# Tuning a minibinder against ribosomal protein uL29

The target was uL29, a protein of the large ribosomal subunit, from Chloroflexota. Its site was a mostly helical surface with a mix of hydrophobic, polar and charged side chains.

Target sequence: MDVQDIRKMNREDLSKEMEDSHKELMALRFGAATRQLNDTSQISKVRKKIARLNTVIREREILGQEQ

Starting binder, 83 residues: HEEEEGDESEEERRERRRREIILGALDFYDELIDEYPDEDVEGLPKFLQKLLKKLKKARKLSKKDRVKAYKKLAKKFKKYISS

Modelled complex:
Amino acid sequence: MDVQDIRKMNREDLSKEMEDSHKELMALRFGAATRQLNDTSQISKVRKKIARLNTVIREREILGQEQ
Amino acid sequence: HEEEEGDESEEERRERRRREIILGALDFYDELIDEYPDEDVEGLPKFLQKLLKKLKKARKLSKKDRVKAYKKLAKKFKKYISS
């Protein structure tokens, strides 16, 4: 999911996607810490997704919440 | 020197793995608390904010009570990440 796809999302979808991404990140980190997960490449990918989501959210807050 | 070839029983292996998982979870919770000090939690979903608050309180308990609290919180955490 790139930034252009994220910019098309409405407020509700954006909020849900942010929560789902945090859930995924926590699941991956928990698995790595408990030695249930050996491949941690998805952790970096999910962190980048969260960063892109945050960028769009902050843009909308600065520009006056375009819905 | 540690050239043992798995003379553990299956039950002993399972118990050792469970202990390792518990220790890993404790480390994960401590790292999570350190990553999000109180002033940095506002960007997180509300469930995670509440979880961190309870984890920080549990960190101050004795080891036995902390393990009990973390197991209880782990149930809630696992439910949250699965929903």
């Amino acid at each position: 999911m790139d930034v252009q796809d994220i910019r098309k999302m409405n407020r509700e979808d954006l909020s849900k996607e942010m929560e789902d991404s945090h859930k995924e990140l926590m699941a991956l980190r928990f698995g790595a810490a408990t030695r249930q997960l050996n491949d941690t490449s998805q952790i970096s990918k999910v962190r980048k997704k969260i960063a892109r989501l945050n960028t769009v959210i902050r843009e909308r807050e600065i520009l006056g919440q375009e819905q | 020197h540690e050239e043992e070839e798995g003379d553990e029983s299956e039950e002993e292996r399972r118990e050792r793995r469970r202990r390792e998982i518990i220790l890993g979870a404790l480390d994960f919770y401590d790292e999570l608390i350190d990553e999000y000090p109180d002033e940095d939690v506002e960007g997180l979903p509300k469930f995670l904010q509440k979880l961190l608050k309870k984890l920080k309180k549990a960190r101050k308990l004795s080891k036995k009570d902390r393990v009990k609290a973390y197991k209880k919180l782990a149930k809630k955490f696992k439910k949250y990440i699965s929903s």

All structures and outcomes here were model predictions, and experiments might show something different. Residues belong to the binder unless labelled as the target's.

## Round 1: Ala25Leu + Pro45Trp + Phe77Tyr

These mutations fell in helix 2, a loop and helix 4, respectively. The starting design had no reliable placement on the target, so the original contacts were unknown. The variant was predicted to bind worse and was dropped. It could not be placed either, leaving no structural explanation.

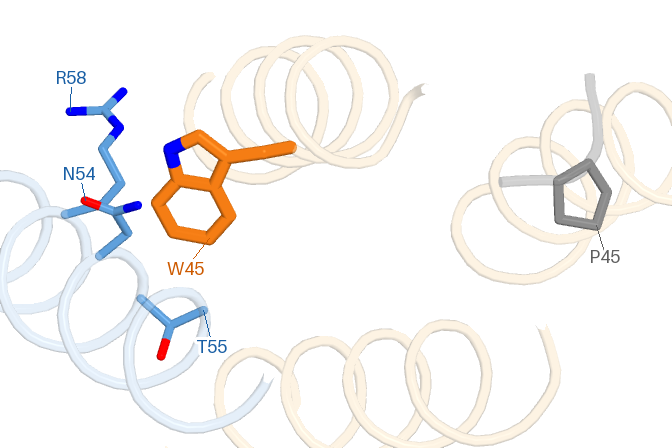
Pro45Trp near target Asn54, Thr55 and Arg58, with the old binder overlaid on the new pose (old side chain gray, new orange, target residues blue). Dashes in these pictures mark polar contacts in a single prediction; the description keeps to bonds found in a majority of the models.

## Round 2: Pro45Gly

The same loop proline, its contacts still unknown, became glycine. The computed effect on binding was positive, making this the best design so far. The binder now had a defined pose, although Gly45 only grazed target Glu19. A more flexible loop may have helped the surrounding helices settle.

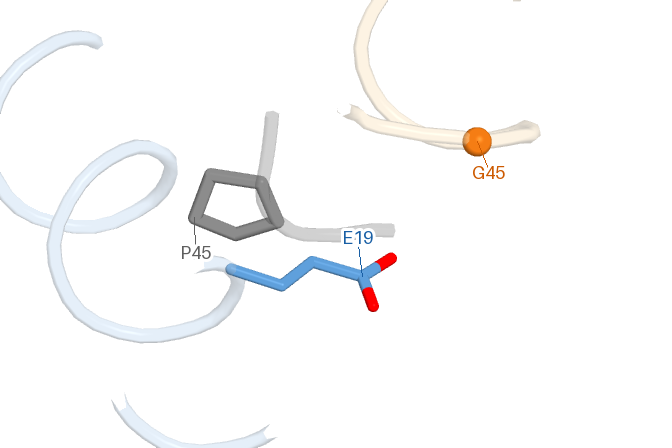
Pro45Gly near target Glu19, with the old binder overlaid on the new pose.

## Round 3: Leu32Met + Glu35Arg + Tyr36Phe + Tyr70Glu

In helix 2, Leu32 touched target Met26 and Glu35 formed a salt bridge with target Arg29. Loop residue Tyr36 hydrogen-bonded to target His22 and touched target Met26, while Tyr70 in helix 4 met target Phe30. When these mutations were introduced, predicted binding declined sharply, and they were discarded.

No reliable pose remained. Arginine facing arginine, a lost hydroxyl and a charge beside an aromatic ring were all plausible causes.

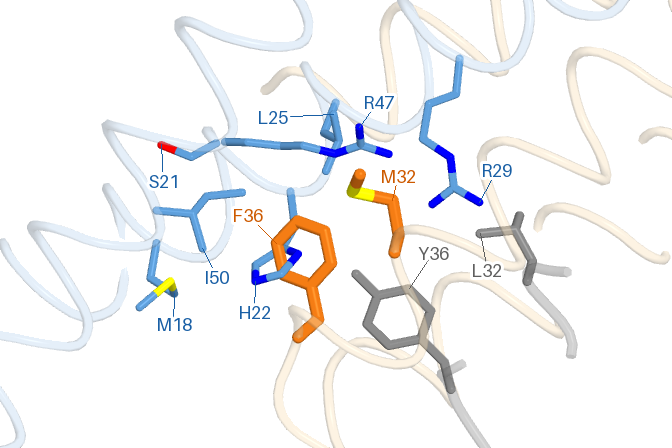
Tyr36Phe + Leu32Met overlaid on the earlier pose, near target residues including His22, Leu25 and Arg29.

## Round 4: Ile21Arg + Ala74Val + Tyr80Trp

Ile21 in helix 2 rested against target Thr34. In helix 4, Ala74 touched target Phe30 and Gln36, while Tyr80 had no consistent partner. With these mutations, modelled binding improved, and all three were kept.

Arg21 retained target Thr34, and Val74 retained only target Phe30. Trp80 lay against target Lys23 and Met26, with a backbone hydrogen bond to that lysine. Its larger ring was a plausible but unisolated source of the gain, which came despite Glu42 approaching the like-charged target Glu61.

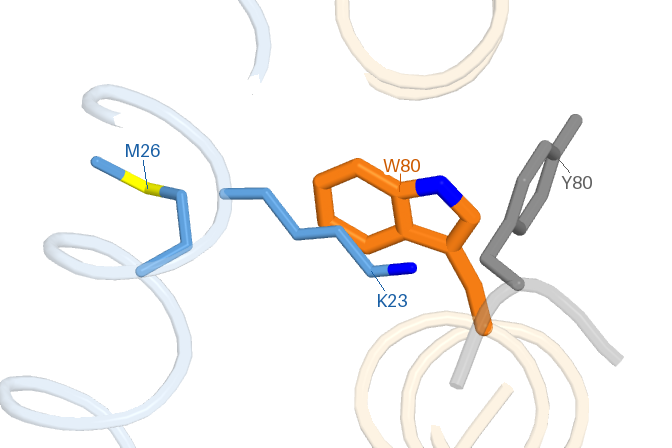
Tyr80Trp near target Lys23 and Met26, with the old binder overlaid on the new pose.

## Round 5: Ser83Asp

The terminal Ser83 made backbone and side-chain hydrogen bonds to target Lys23. In the Ser83Asp variant, the predicted interaction was weakened, so serine stayed. Aspartate lost both bonds and hardly reached the lysine, suggesting that hydrogen-bond geometry mattered more here than opposite charge.

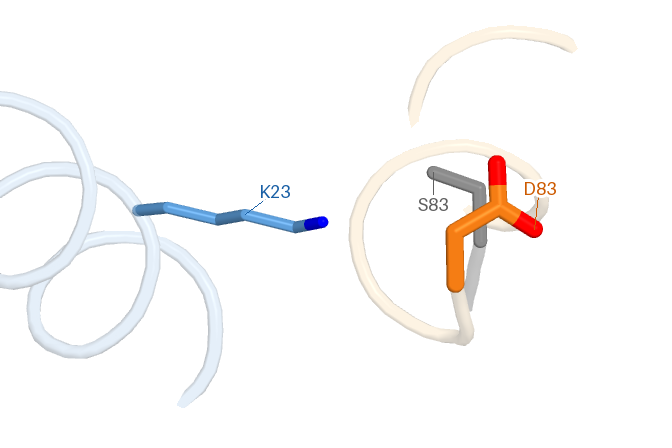
Ser83Asp beside target Lys23.

## Round 6: Ile22Leu + Val41Ala + Gly45Pro + Phe77Leu

Ile22 in helix 2 and loop residue Val41 had no lasting target contacts. Gly45 grazed target Glu19, and Phe77 pressed against target Met26 and Phe30. Computed target engagement improved on the best design so far, and the set was carried forward.

Leu22 and Ala41 stayed off the interface, and Leu77 only brushed the phenylalanine's partners. Pro45 now met target His22, which Leu44 released. Phe28 reached target Met26, while Trp80 gained contact with target His22 and a hydrogen bond to target Glu19. The benefit may have come from this broader reseating.

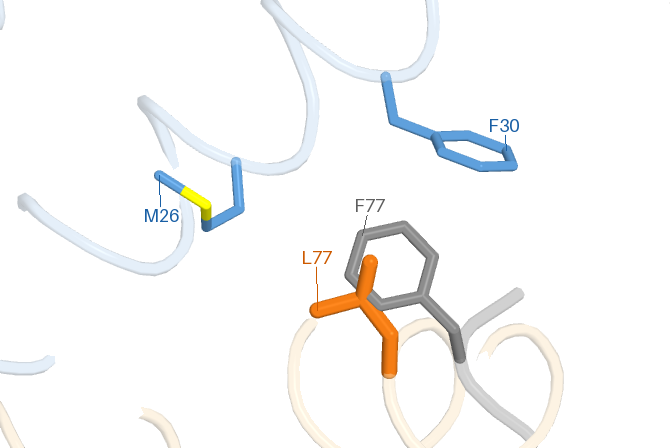
Phe77Leu beside target Met26 and Phe30.

## Round 7: Arg21Glu + Glu35Val + Lys78Gln

Arg21 touched target Thr34, Glu35 paired with target Arg29, and Lys78 in helix 4 lay against target Phe30. The variant was predicted to be a far worse binder and was dropped.

Glu21 touched target Phe30 and Thr34, but Val35 and Gln78 scarcely reached their predecessors' partners. Losing the salt bridge and the packing of lysine's long hydrocarbon stem could both have contributed.

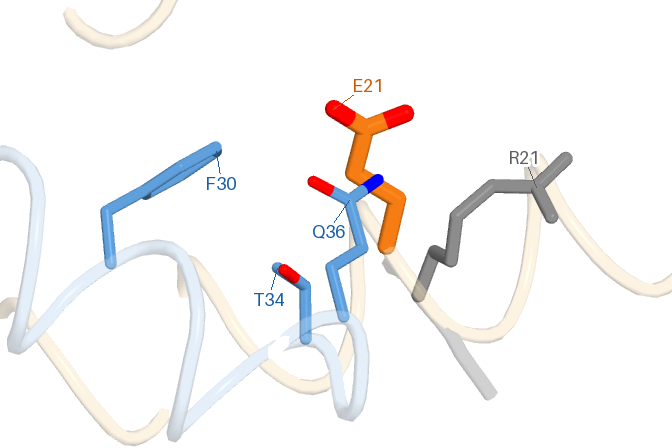
Arg21Glu near target Phe30, Thr34 and Gln36.

## Round 8: Pro45Gly

Pro45, now resting on target His22, again became glycine. The effect on predicted binding was strongly negative, so proline stayed.

Gly45 only skimmed target Glu19. Tyr36 and Leu44 picked up target His22, but Trp80 lost its hydrogen bond to target Glu19 and Ala25 left target Phe30. The same mutation had helped in round 2, so proline's rigidity probably paid off only alongside mutations acquired since then.

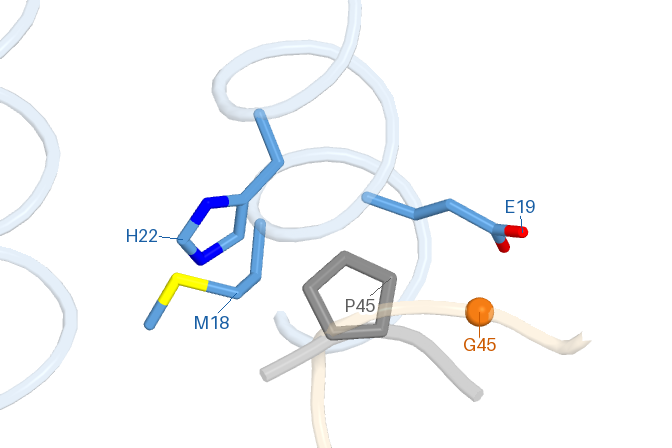
Pro45Gly near target Met18, Glu19 and His22.

## Round 9: Arg21Ile + Gly24Ala + Glu31Ser

Along helix 2, Arg21 touched target Thr34, Gly24 grazed target Ala33 and Thr34, and Glu31 grazed target Arg29. When these mutations entered the best design so far, modelled binding declined, and they were not kept.

Ile21 and Ala24 both sat against target Thr34, while Ser31 remained marginal. Leu77 gained target Met26, but Ala25 lost target Phe30. The added methyl at position 24 may have nudged the helix.

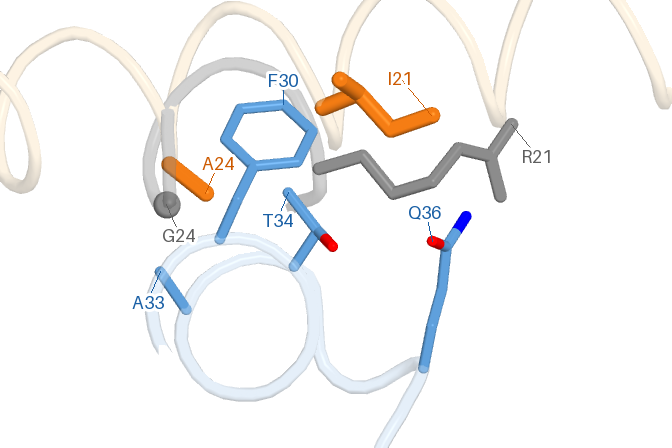
Arg21Ile + Gly24Ala near target Phe30, Ala33, Thr34 and Gln36.

## Round 10: Gly24Trp + Pro45Arg + Ile81Trp

Gly24 lay close to target Ala33 and Thr34, Pro45 met target His22, and Ile81 in helix 4 covered target Met26 and Ala27. With these mutations, predicted binding weakened greatly, and the variant was rejected. It had no dependable pose, perhaps because the three bulkier side chains could not all fit.

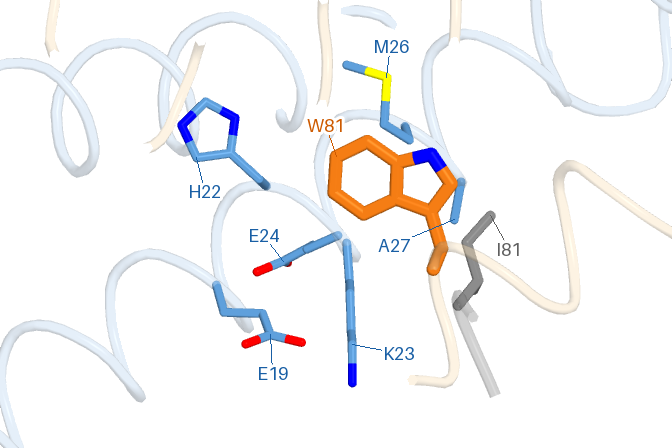
Ile81Trp overlaid on the earlier pose, near target residues including Lys23, Met26 and Ala27.

## Round 11: Glu2His + Asp7Asn + Tyr29Phe

Glu2 and Asp7 in helix 1 and Tyr29 in helix 2 made no persistent target contact. In this variant, the computed interaction was strengthened, and it became the best design so far.

The replacements made no persistent contact either. Phe28 traded target Met26 for target Ala33, and Glu42 moved away from target Glu61. The effect may have been indirect, as the contacts offered no clear explanation.

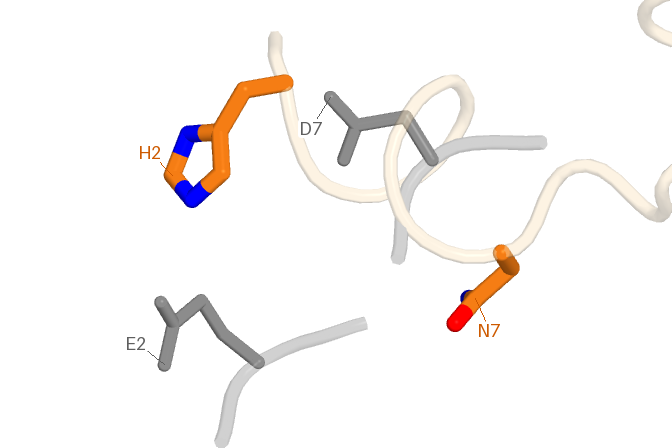
Glu2His + Asp7Asn, with the old binder overlaid on the new pose and no target residue close enough to draw.

## Round 12: Leu32Met + Asp38Glu + Leu55Ala + Trp80Tyr

Leu32 touched target Met26, while loop residue Asp38 and Leu55 in helix 3 were off the interface. Trp80 spanned target Glu19, His22, Lys23 and Met26. Predicted target engagement was reduced, and the set was dropped.

Met32 kept its partner, and Glu38 and Ala55 found none. Tyr80 retained only target Lys23 and made no hydrogen bond. Leu77 gained target Phe30, but Leu48 lost target His22 and Ile81 lost target Met26. Removing the broad indole ring seemed the likeliest cause, though it was not tested alone.

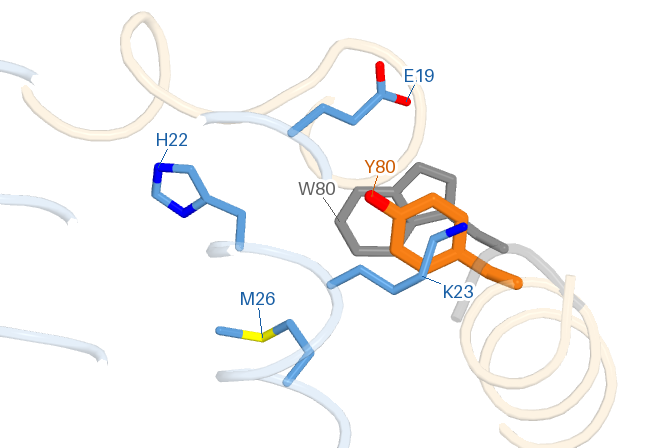
Trp80Tyr near target Glu19, His22, Lys23 and Met26.

## Round 13: Glu35Lys + Lys78Tyr + Ile81Thr

Glu35 now bridged target Arg29 and Arg47, Lys78 touched target Phe30, and Ile81 covered target Met26 and Ala27. The variant was modelled as a much poorer binder and was discarded.

Lys35 put a positive charge near both arginines, Tyr78 had no stable contact, and Thr81 kept only target Ala27. Repulsion probably compounded the loss of hydrophobic packing.

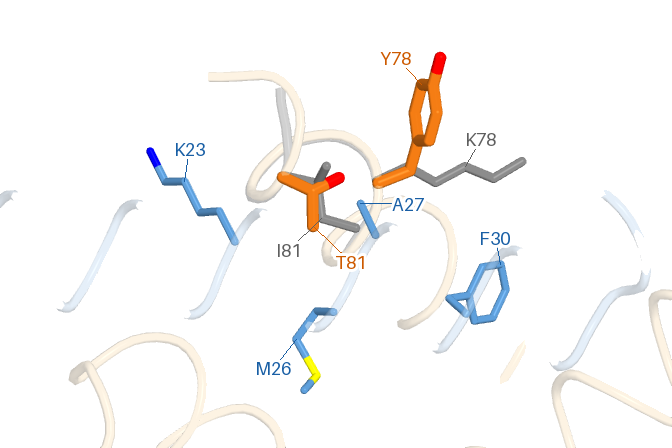
Ile81Thr + Lys78Tyr near target Lys23, Met26, Ala27 and Phe30.

## Round 14: Leu23Glu

Leu23 in helix 2 had no regular target partner. The predicted effect of glutamate there was roughly neutral, and leucine was retained. Glu23 also stayed off the interface. Glu35 lost its bridge to target Arg47, suggesting that this second pairing was dispensable.

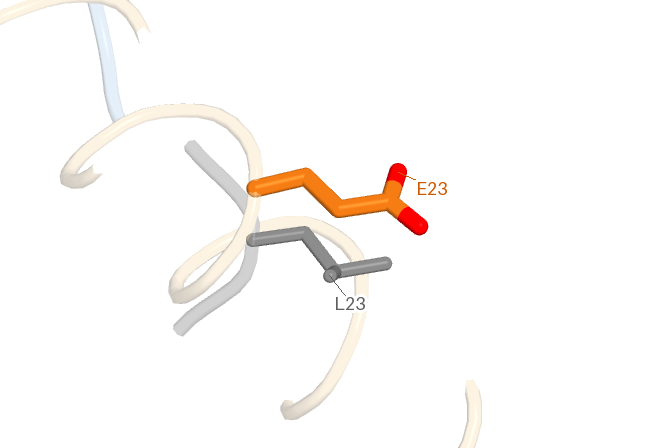
Leu23Glu, with no target residue close enough to draw.

## Round 15: Gly24Asp + Phe28Arg + Lys78Arg

Gly24 grazed target Ala33 and Thr34, Phe28 in helix 2 lay across target Arg29, Phe30 and Ala33, and Lys78 touched target Phe30. When these mutations were introduced, computed binding fell steeply, and they were rejected.

Asp24 found no partner. Arg28 and Arg78 hydrogen-bonded to the backbones of target Arg29 and Phe30, respectively, while Arg28, Phe29 and Leu77 touched target Phe30. These contacts apparently could not offset putting charged groups in a largely nonpolar patch. Glu42 also moved back toward target Glu61.

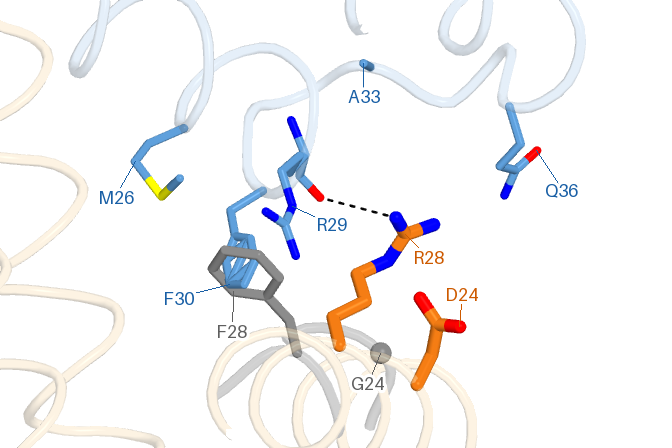
Phe28Arg + Gly24Asp near target Met26, Arg29, Phe30, Ala33 and Gln36.

## Round 16: Gly24Leu + Ala25Leu + Leu77Phe

Gly24 skimmed target Ala33 and Thr34, Ala25 touched target Phe30, and Leu77 touched target Met26. With the larger residues, predicted binding weakened, and they were not kept.

Leu24 reached target Thr34 and Arg35, Leu25 kept target Phe30, and Phe77 met target Met26 and Phe30. Val74, however, lost target Phe30, so the extra bulk may have displaced existing packing.

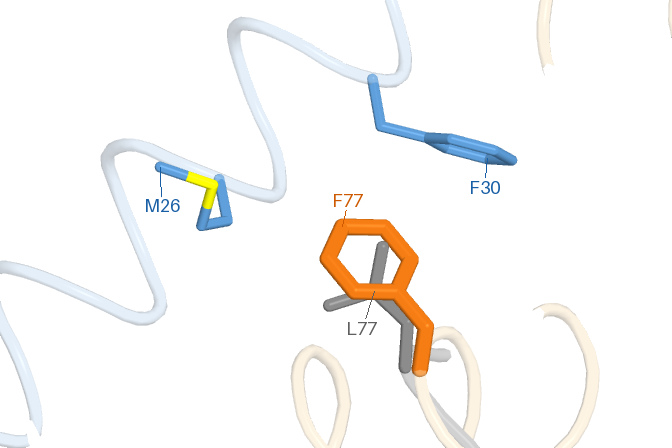
Leu77Phe beside target Met26 and Phe30.

## The final design and what the target wants

The overall best came from round 11 and was predicted to bind far better than the start, with a confidently modelled interface. It carried Glu2His + Asp7Asn + Ile21Arg + Ile22Leu + Tyr29Phe + Val41Ala + Ala74Val + Phe77Leu + Tyr80Trp.

Final sequence: HHEEEGNESEEERRERRRRERLLGALDFFDELIDEYPDEDAEGLPKFLQKLLKKLKKARKLSKKDRVKAYKKLVKKLKKWISS

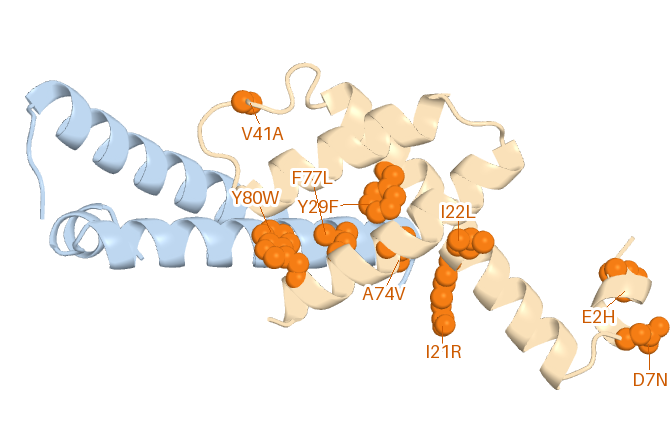
The final complex, with the target pale blue, the binder pale orange and side chains that differ from the start as orange spheres.

The predictions favored a fitted hydrophobic face over target Met26 and Phe30. Leu32, Leu48, Leu77 and Ile81 covered the methionine, while Ala25, Phe28, Val74 and Lys78 surrounded the phenylalanine, with Arg21 nearby on target Thr34. Near target Glu19 and His22, they favored a broad, hydrogen-bonding tryptophan at position 80 and, in this final setting, proline at 45. The preferred polar partners were glutamate at 35 for target Arg29 and serine at 83 for target Lys23.

They disfavored neutralizing or reversing the charge at 35, enlarging Gly24, putting a charge at 28, and making Ile81 bulkier or polar. Those lessons came from combined mutations, so they were less certain than the single-mutation evidence for Pro45 over glycine in the later design and Ser83 over aspartate.